Side-chain edits in a minibinder designed against the UPF0235 protein ADN00_00080

The target is ADN00_00080 from Chloroflexota, or possibly one domain of it: MKSNSPKFKDGKTGVALTVRVTPRSKKNEIVEILDDGTLKIRLTAPPLEGRANKVLIQFLAEVLSVSESRIDIVAGETGRNKLVTIEDMDAKDLQARISLALGVKKD

The starting binder has 91 residues: DEDVIEETFVFIIYPKGSSTPLGATKFTAKVDKSKKEDVKEAFKEAFEKVLKAAKKEYGDNIRITFVAKGVSADNLESIKDYMEKENIDIQ

Co-folded model of the target and the binder:
Amino acid sequence: MKSNSPKFKDGKTGVALTVRVTPRSKKNEIVEILDDGTLKIRLTAPPLEGRANKVLIQFLAEVLSVSESRIDIVAGETGRNKLVTIEDMDAKDLQARISLALGVKKD
Amino acid sequence: DEDVIEETFVFIIYPKGSSTPLGATKFTAKVDKSKKEDVKEAFKEAFEKVLKAAKKEYGDNIRITFVAKGVSADNLESIKDYMEKENIDIQ
């Protein structure tokens, strides 16, 4: 029996967000934020799950200014509605980064 | 020791009545895969810690879901009754 160890270690915390992807678009962009907080995102990638997921992670890393290694798609990998986690971030930080990335004044 | 594996549990915290997540927590545990009670106990400890921390951060009006992605069928079976008892939804 080893002294170092039990059944689990301290958790890593982060944020989660829902993303709805439209593939085969002319450019990668955040289209809007839905009433439930879901980001609608257009991606240039074809509708193949692996390619769209790779492009989504790259796009989110770029627009949110975080390393790709902090981003994971944890549900909906084969669908257009995806649940995404970002390590070492809280909800206020996420909202600030989304707002900055959009540069958007809501009318 | 050669039956000891790392298992990762992912939890998502939501406000009750909402589909907009508040946060996420990942726990990695070393469990003996030959002992179903080790897997169940690791899951229980992780969930209890997530629940306690989430209530402290967000208040009592929350629900926590478990993400099944990457979790083996055997490990899901080991935690199934506990999840039903605690009303933990799978996502």

The binder's second strand pairs with the target backbone at K7, K9, K12 and G14, and several binder side chains gather around target F8. Others rest on target strands bearing A16, D72, V74, L83, T85 and E87. All structures and effects on binding described here come from computation rather than experiment.

Each step edits the reference, meaning the best design so far, and is compared with it. Edits are always in the binder, and target residues are labelled as such.

1. F27W/D38K enlarges a second-strand aromatic lying against target F8, D10 and G11, and reverses a first-helix charge that has no stable partner. The pair is predicted to be neutral and is not kept. W27 retains target D10 and G11 but loses F8, while K38 only grazes the target's N-terminal segment.

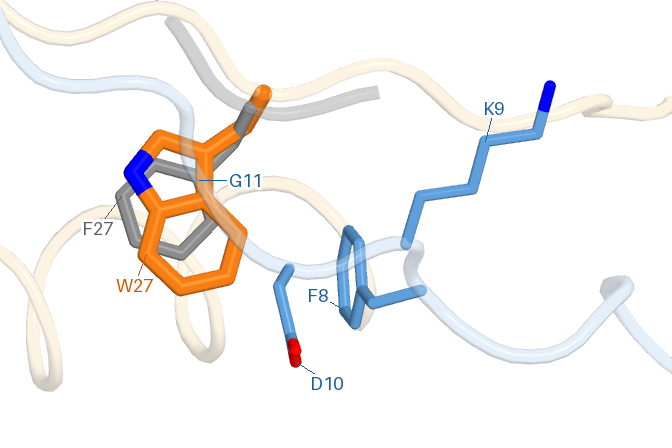
F27W beside target F8, K9, D10 and G11, with the old side chain gray, the new one orange and target residues blue. These views use one predicted model apiece and draw its polar contacts as dashes; only those that persist from model to model count as bonds in the text.

2. E6A truncates a first-strand glutamate that brushes target K9. The variant scores level with the reference, which stands. A6 has no lasting contact, and the backbone hydrogen bond from binder T28 to target K9 disappears without evident cost.

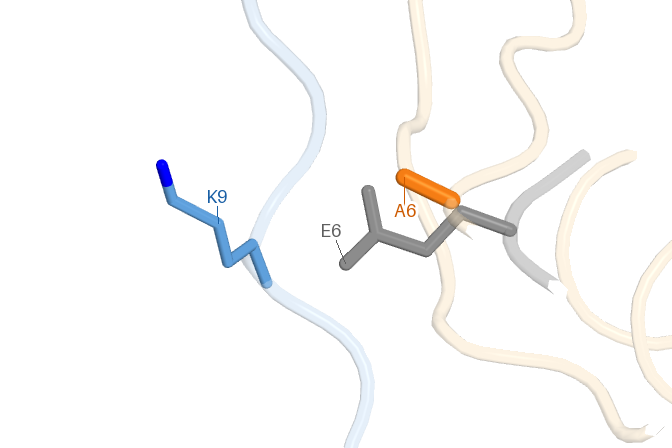
E6A near target K9.

3. D38W places an indole on the first helix, where the aspartate has no regular target contact. The computed result is essentially unchanged, and the edit is dropped. W38 does reach target S5 and P6, but covering this probably flexible loop seems to be worth little.

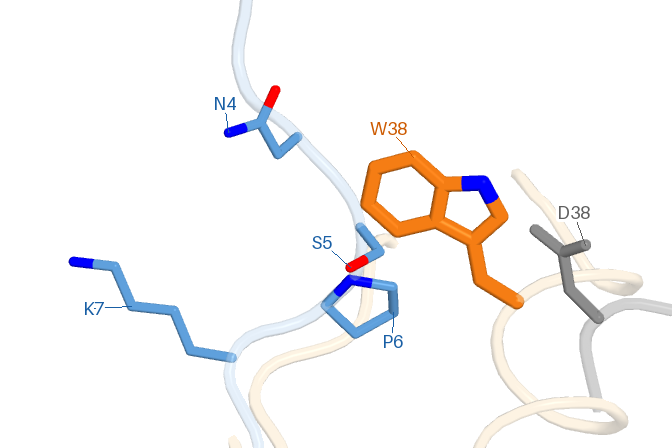
D38W with target N4, S5, P6 and K7.

4. T20H alters a loop residue hydrogen-bonded to the backbone of target D36. Its predicted effect is neutral, so threonine stays. Histidine preserves the bond and adds contact with target G37, suggesting that either polar side chain can serve.

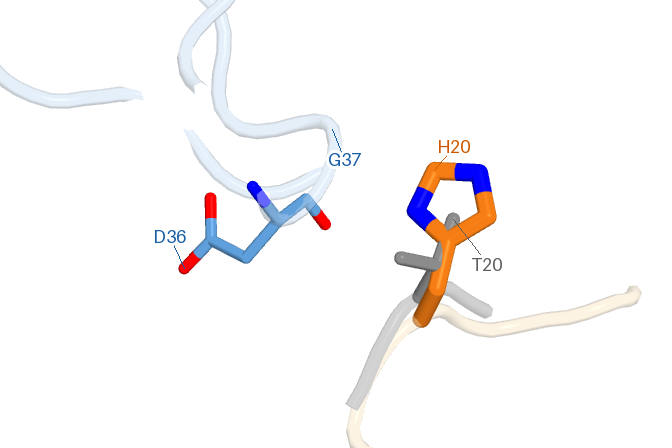
T20H next to target D36 and G37.

5. F27V/A29L redistributes bulk between two second-strand residues touching target F8, the first of which also meets target D10 and G11. The variant scores about the same and is set aside. Both new side chains contact target F8, although position 27 loses its other partners and binder T25, T28 and Q91 also shed contacts. An aromatic ring at position 27 appears dispensable.

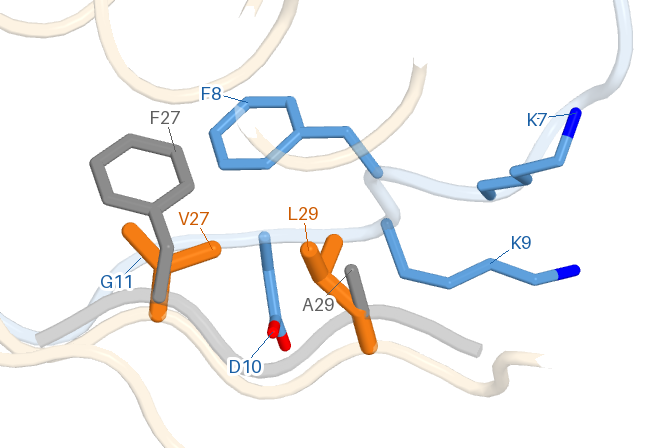
F27V/A29L along target K7 to G11.

6. A24M lengthens a second-strand residue that touches target T85 and shares a backbone hydrogen bond with target G14. The edit is computed to be favorable and enters the reference. M24 keeps the bond and lies across target G14, T85 and E87. Its flexible, nonpolar chain probably fills space that a methyl group cannot, outweighing lost contacts at binder I12 and T25 and the lost salt bridge from binder K26 to target D72.

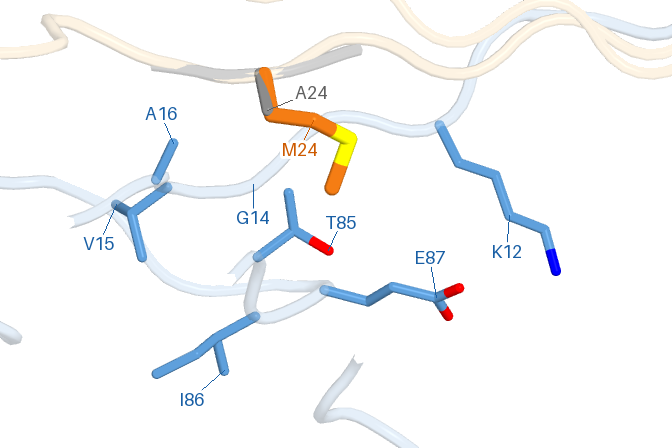
A24M among target G14, V15, T85 and E87.

7. T28Q replaces a second-strand threonine whose backbone pairs with target K9. No appreciable change is predicted, and the reference is retained. Q28 loses that bond and only skims target F8; as in steps 2 and 5, the loss seems tolerable.

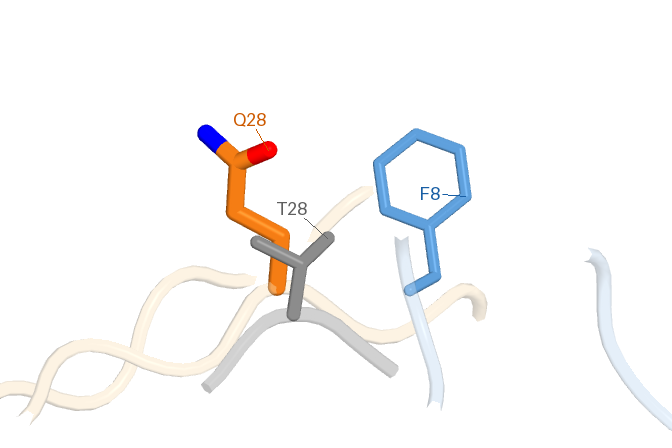
T28Q beside target F8.

8. F27E puts a carboxylate in place of the ring, which now contacts target F8 and G11. This design outperforms the reference in silico and succeeds it. E27 still touches target F8, and binder T28 gains packing against target K9. Since the tryptophan and valine variants made no difference, the gain may reflect a negative charge suiting this lysine-rich target segment, although E27 forms no salt bridge.

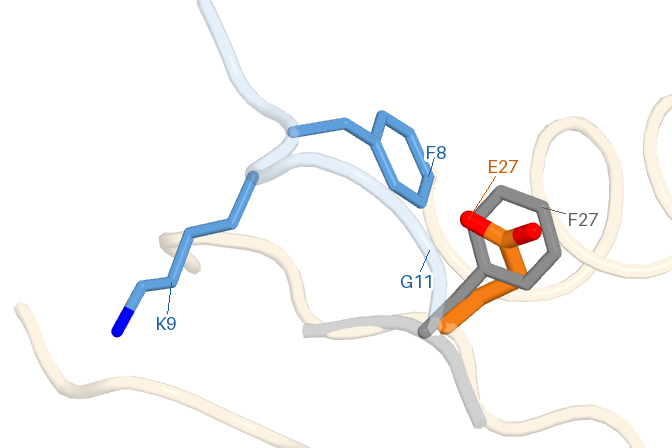
F27E with target F8, K9 and G11.

9. M24F/K69P changes the methionine over target G14, T85 and E87, along with a loop lysine resting on target V74 and E77. The combination scores below the reference and is discarded. F24 spreads over target K12 to V15 and T85 to E87, whereas P69 scarcely reaches target V74. Losing the lysine or stiffening its loop could be responsible, but the ring may also fit poorly despite its wider contact.

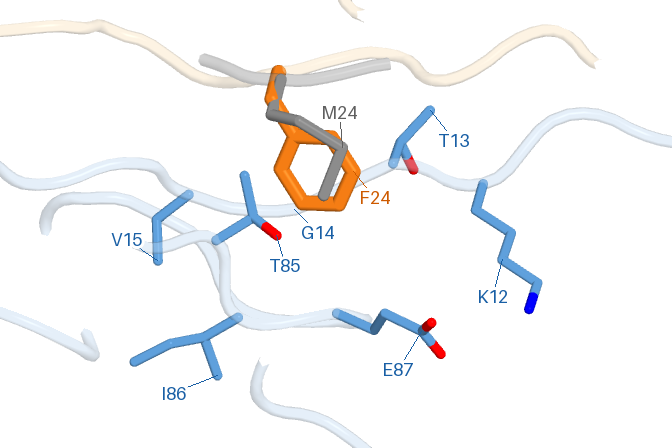
M24F between target K12 to V15 and T85 to E87.

10. M24D substitutes a short, charged side chain for the same methionine on target G14, T85 and E87. It is predicted to be strongly deleterious, and M24 remains. The variant cannot be placed reliably on the target, so its contacts are unknown. Plausibly, aspartate sacrifices nonpolar packing and brings a like charge close to target E87.

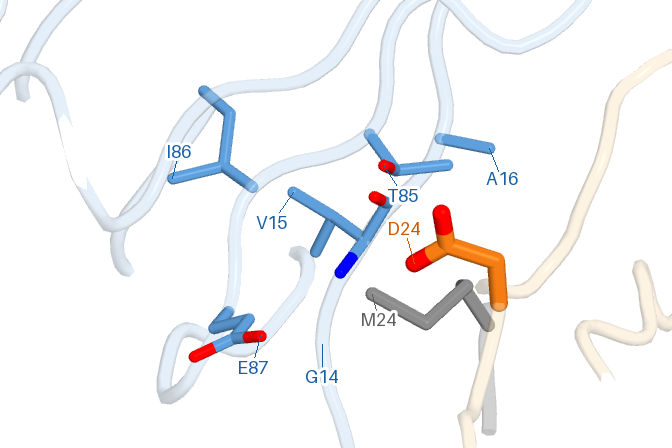
M24D, laid onto the earlier design's pose, near target G14, T85 and E87.

11. K26Y/A29V edits two second-strand residues: a lysine that salt-bridges target E87 and pairs with the backbone of target K12, and an alanine against target F8. The variant scores far below the reference and is not adopted. Y26 keeps the backbone bond and touches target K12 and E87, but cannot form the salt bridge. V29 contacts target F8, while binder E27 no longer does. The missing charge is a likely cause, though crowding by valine may contribute.

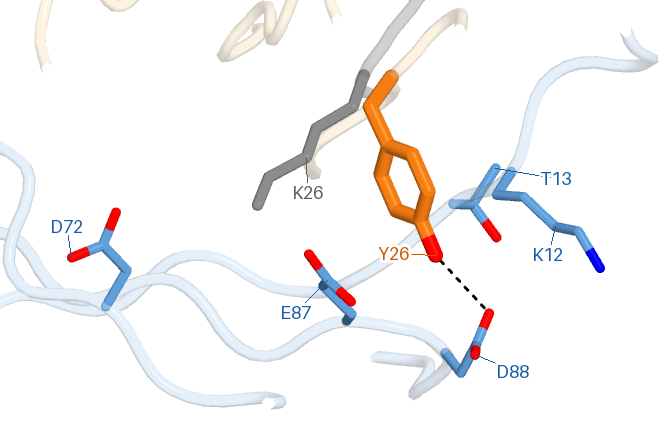
K26Y with target K12, T13, D72, E87 and D88.

12. K26R/E27R installs arginine in place of both the lysine bridging to target E87 and the glutamate touching target F8. Together the edits are computed to be highly unfavorable, and neither is kept. R26 preserves the salt bridge and backbone bond, but R27 hardly meets target F8, and binder T28 loses its packing on target K9. This fits the charge preference inferred in step 8, although a penalty from R26 cannot be excluded.

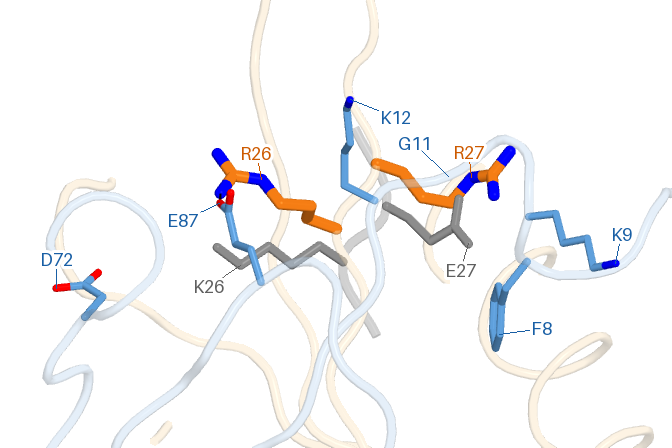
K26R/E27R near target F8, K9, K12, D72 and E87.

13. E45A/K69E shortens a first-helix residue lying on target F8 and reverses the charge beside target V74 and E77. The pair underperforms in silico, leaving the reference unchanged. A45 largely withdraws from target F8, and E69 shifts to target A75 and the backbone of target G76. Binder E6 and T28 also lose their interactions with target K9. Repulsion from target E77 and looser packing around target F8 are both plausible explanations.

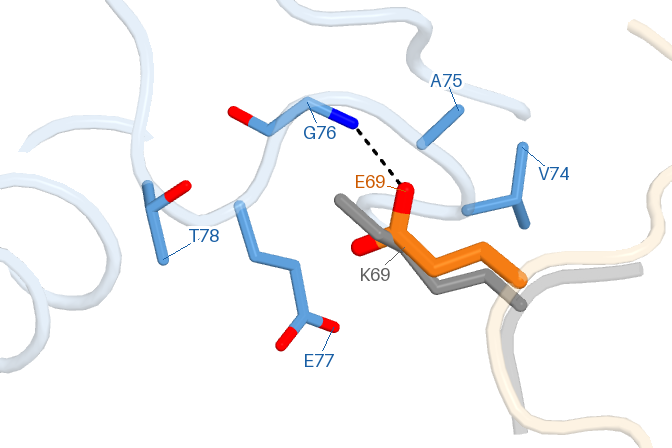
K69E along target V74 to T78.

14. K52A/V67I removes a first-helix lysine with no persistent target contact and enlarges a third-strand valine on target V74. The result is predicted to be beneficial, and both edits are carried forward. I67 contacts the same partner, while A52 still has none. Isoleucine may fit more snugly, or alanine may favor the helix and reduce positive charge, but the contacts do not explain the gain.

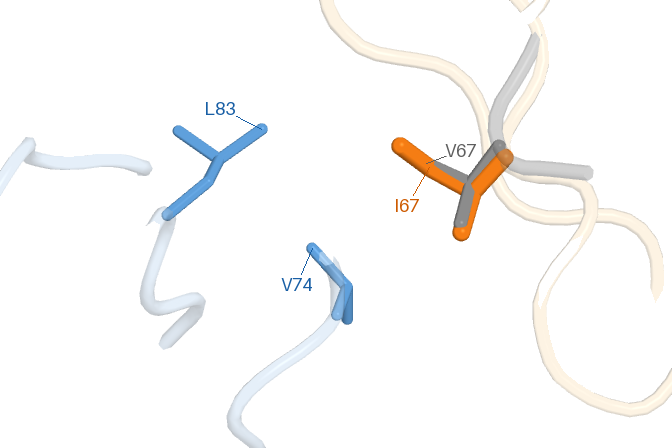
V67I beside target V74 and L83.

15. A46R/I67H brings polar side chains to a first-helix position touching target F8 and to the position on target V74. The design underperforms by a wide margin in silico and is rejected. R46 makes no stable contact, H67 touches target V74 and L83, and binder E6 loses its salt bridge to target K9. Arginine may be too large for the alanine's space, and histidine may suit an aliphatic patch poorly; the two effects are not separated.

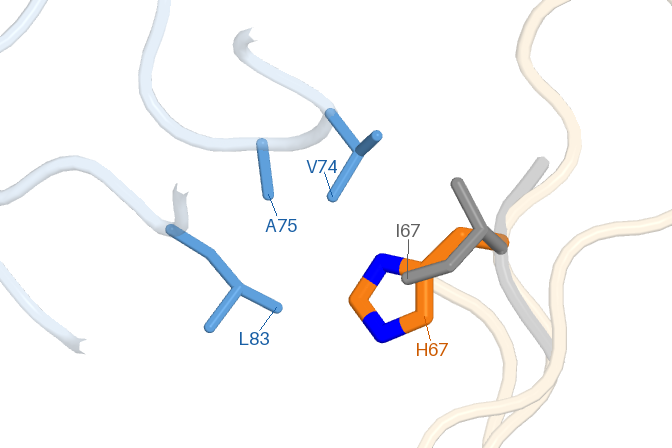
I67H with target V74, A75 and L83.

16. D38M/D89G replaces a first-helix aspartate in marginal contact with target P6 and a loop aspartate lacking a steady partner. The prediction is neutral, so the reference holds. M38 lies against target N4, S5 and P6, and G89 gains no partner. As in step 3, added contact near the target's N-terminus appears to contribute little.

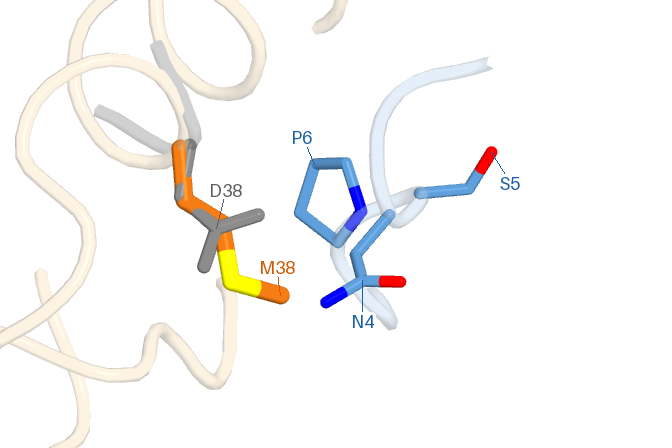
D38M next to target N4, S5 and P6.

The best design comes from step 14, carries A24M/F27E/K52A/V67I, and scores far above the start, with a confidently predicted interface: DEDVIEETFVFIIYPKGSSTPLGMTKETAKVDKSKKEDVKEAFKEAFEKVLAAAKKEYGDNIRITFIAKGVSADNLESIKDYMEKENIDIQ

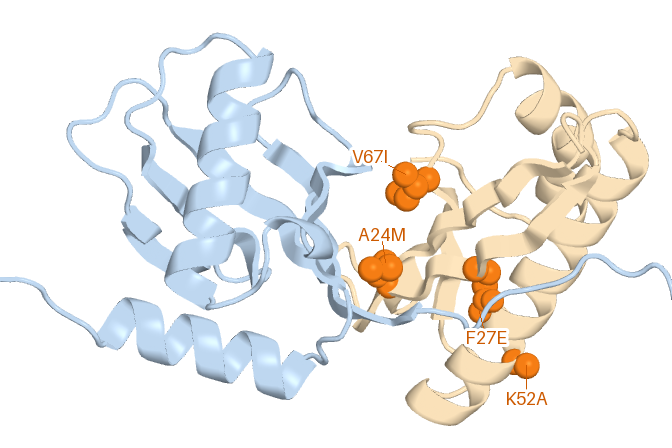
The final complex, with the target pale blue, the binder pale orange and side chains that differ from the start as orange spheres.

The predictions favor a binder whose second strand pairs with the target backbone between K7 and G14, through binder positions 24, 26, 28 and 30. Along that strand, the clearest preferences, each from a single edit, are a flexible nonpolar methionine at 24, over target G14, T85 and E87, and a glutamate at 27, beside target F8. Paired edits suggest, less firmly, keeping lysine at 26 for target E87, an aliphatic residue such as isoleucine at 67 for target V74, and lysine at 69, which bridges to target D72 and E77 in the final model. They also support preserving binder A29, E45 and A46 around target F8, although leucine at 29 is tolerated alongside F27V.

The predictions argue against aspartate at 24 and, with the uncertainty of paired edits, against positive charge at 27, a large charged residue at 46, histidine at 67, and proline or glutamate at 69. Extra contact from binder positions 20 and 38 brings no computed benefit, so matching shape and charge at the center of the interface appears more useful than extending its edges.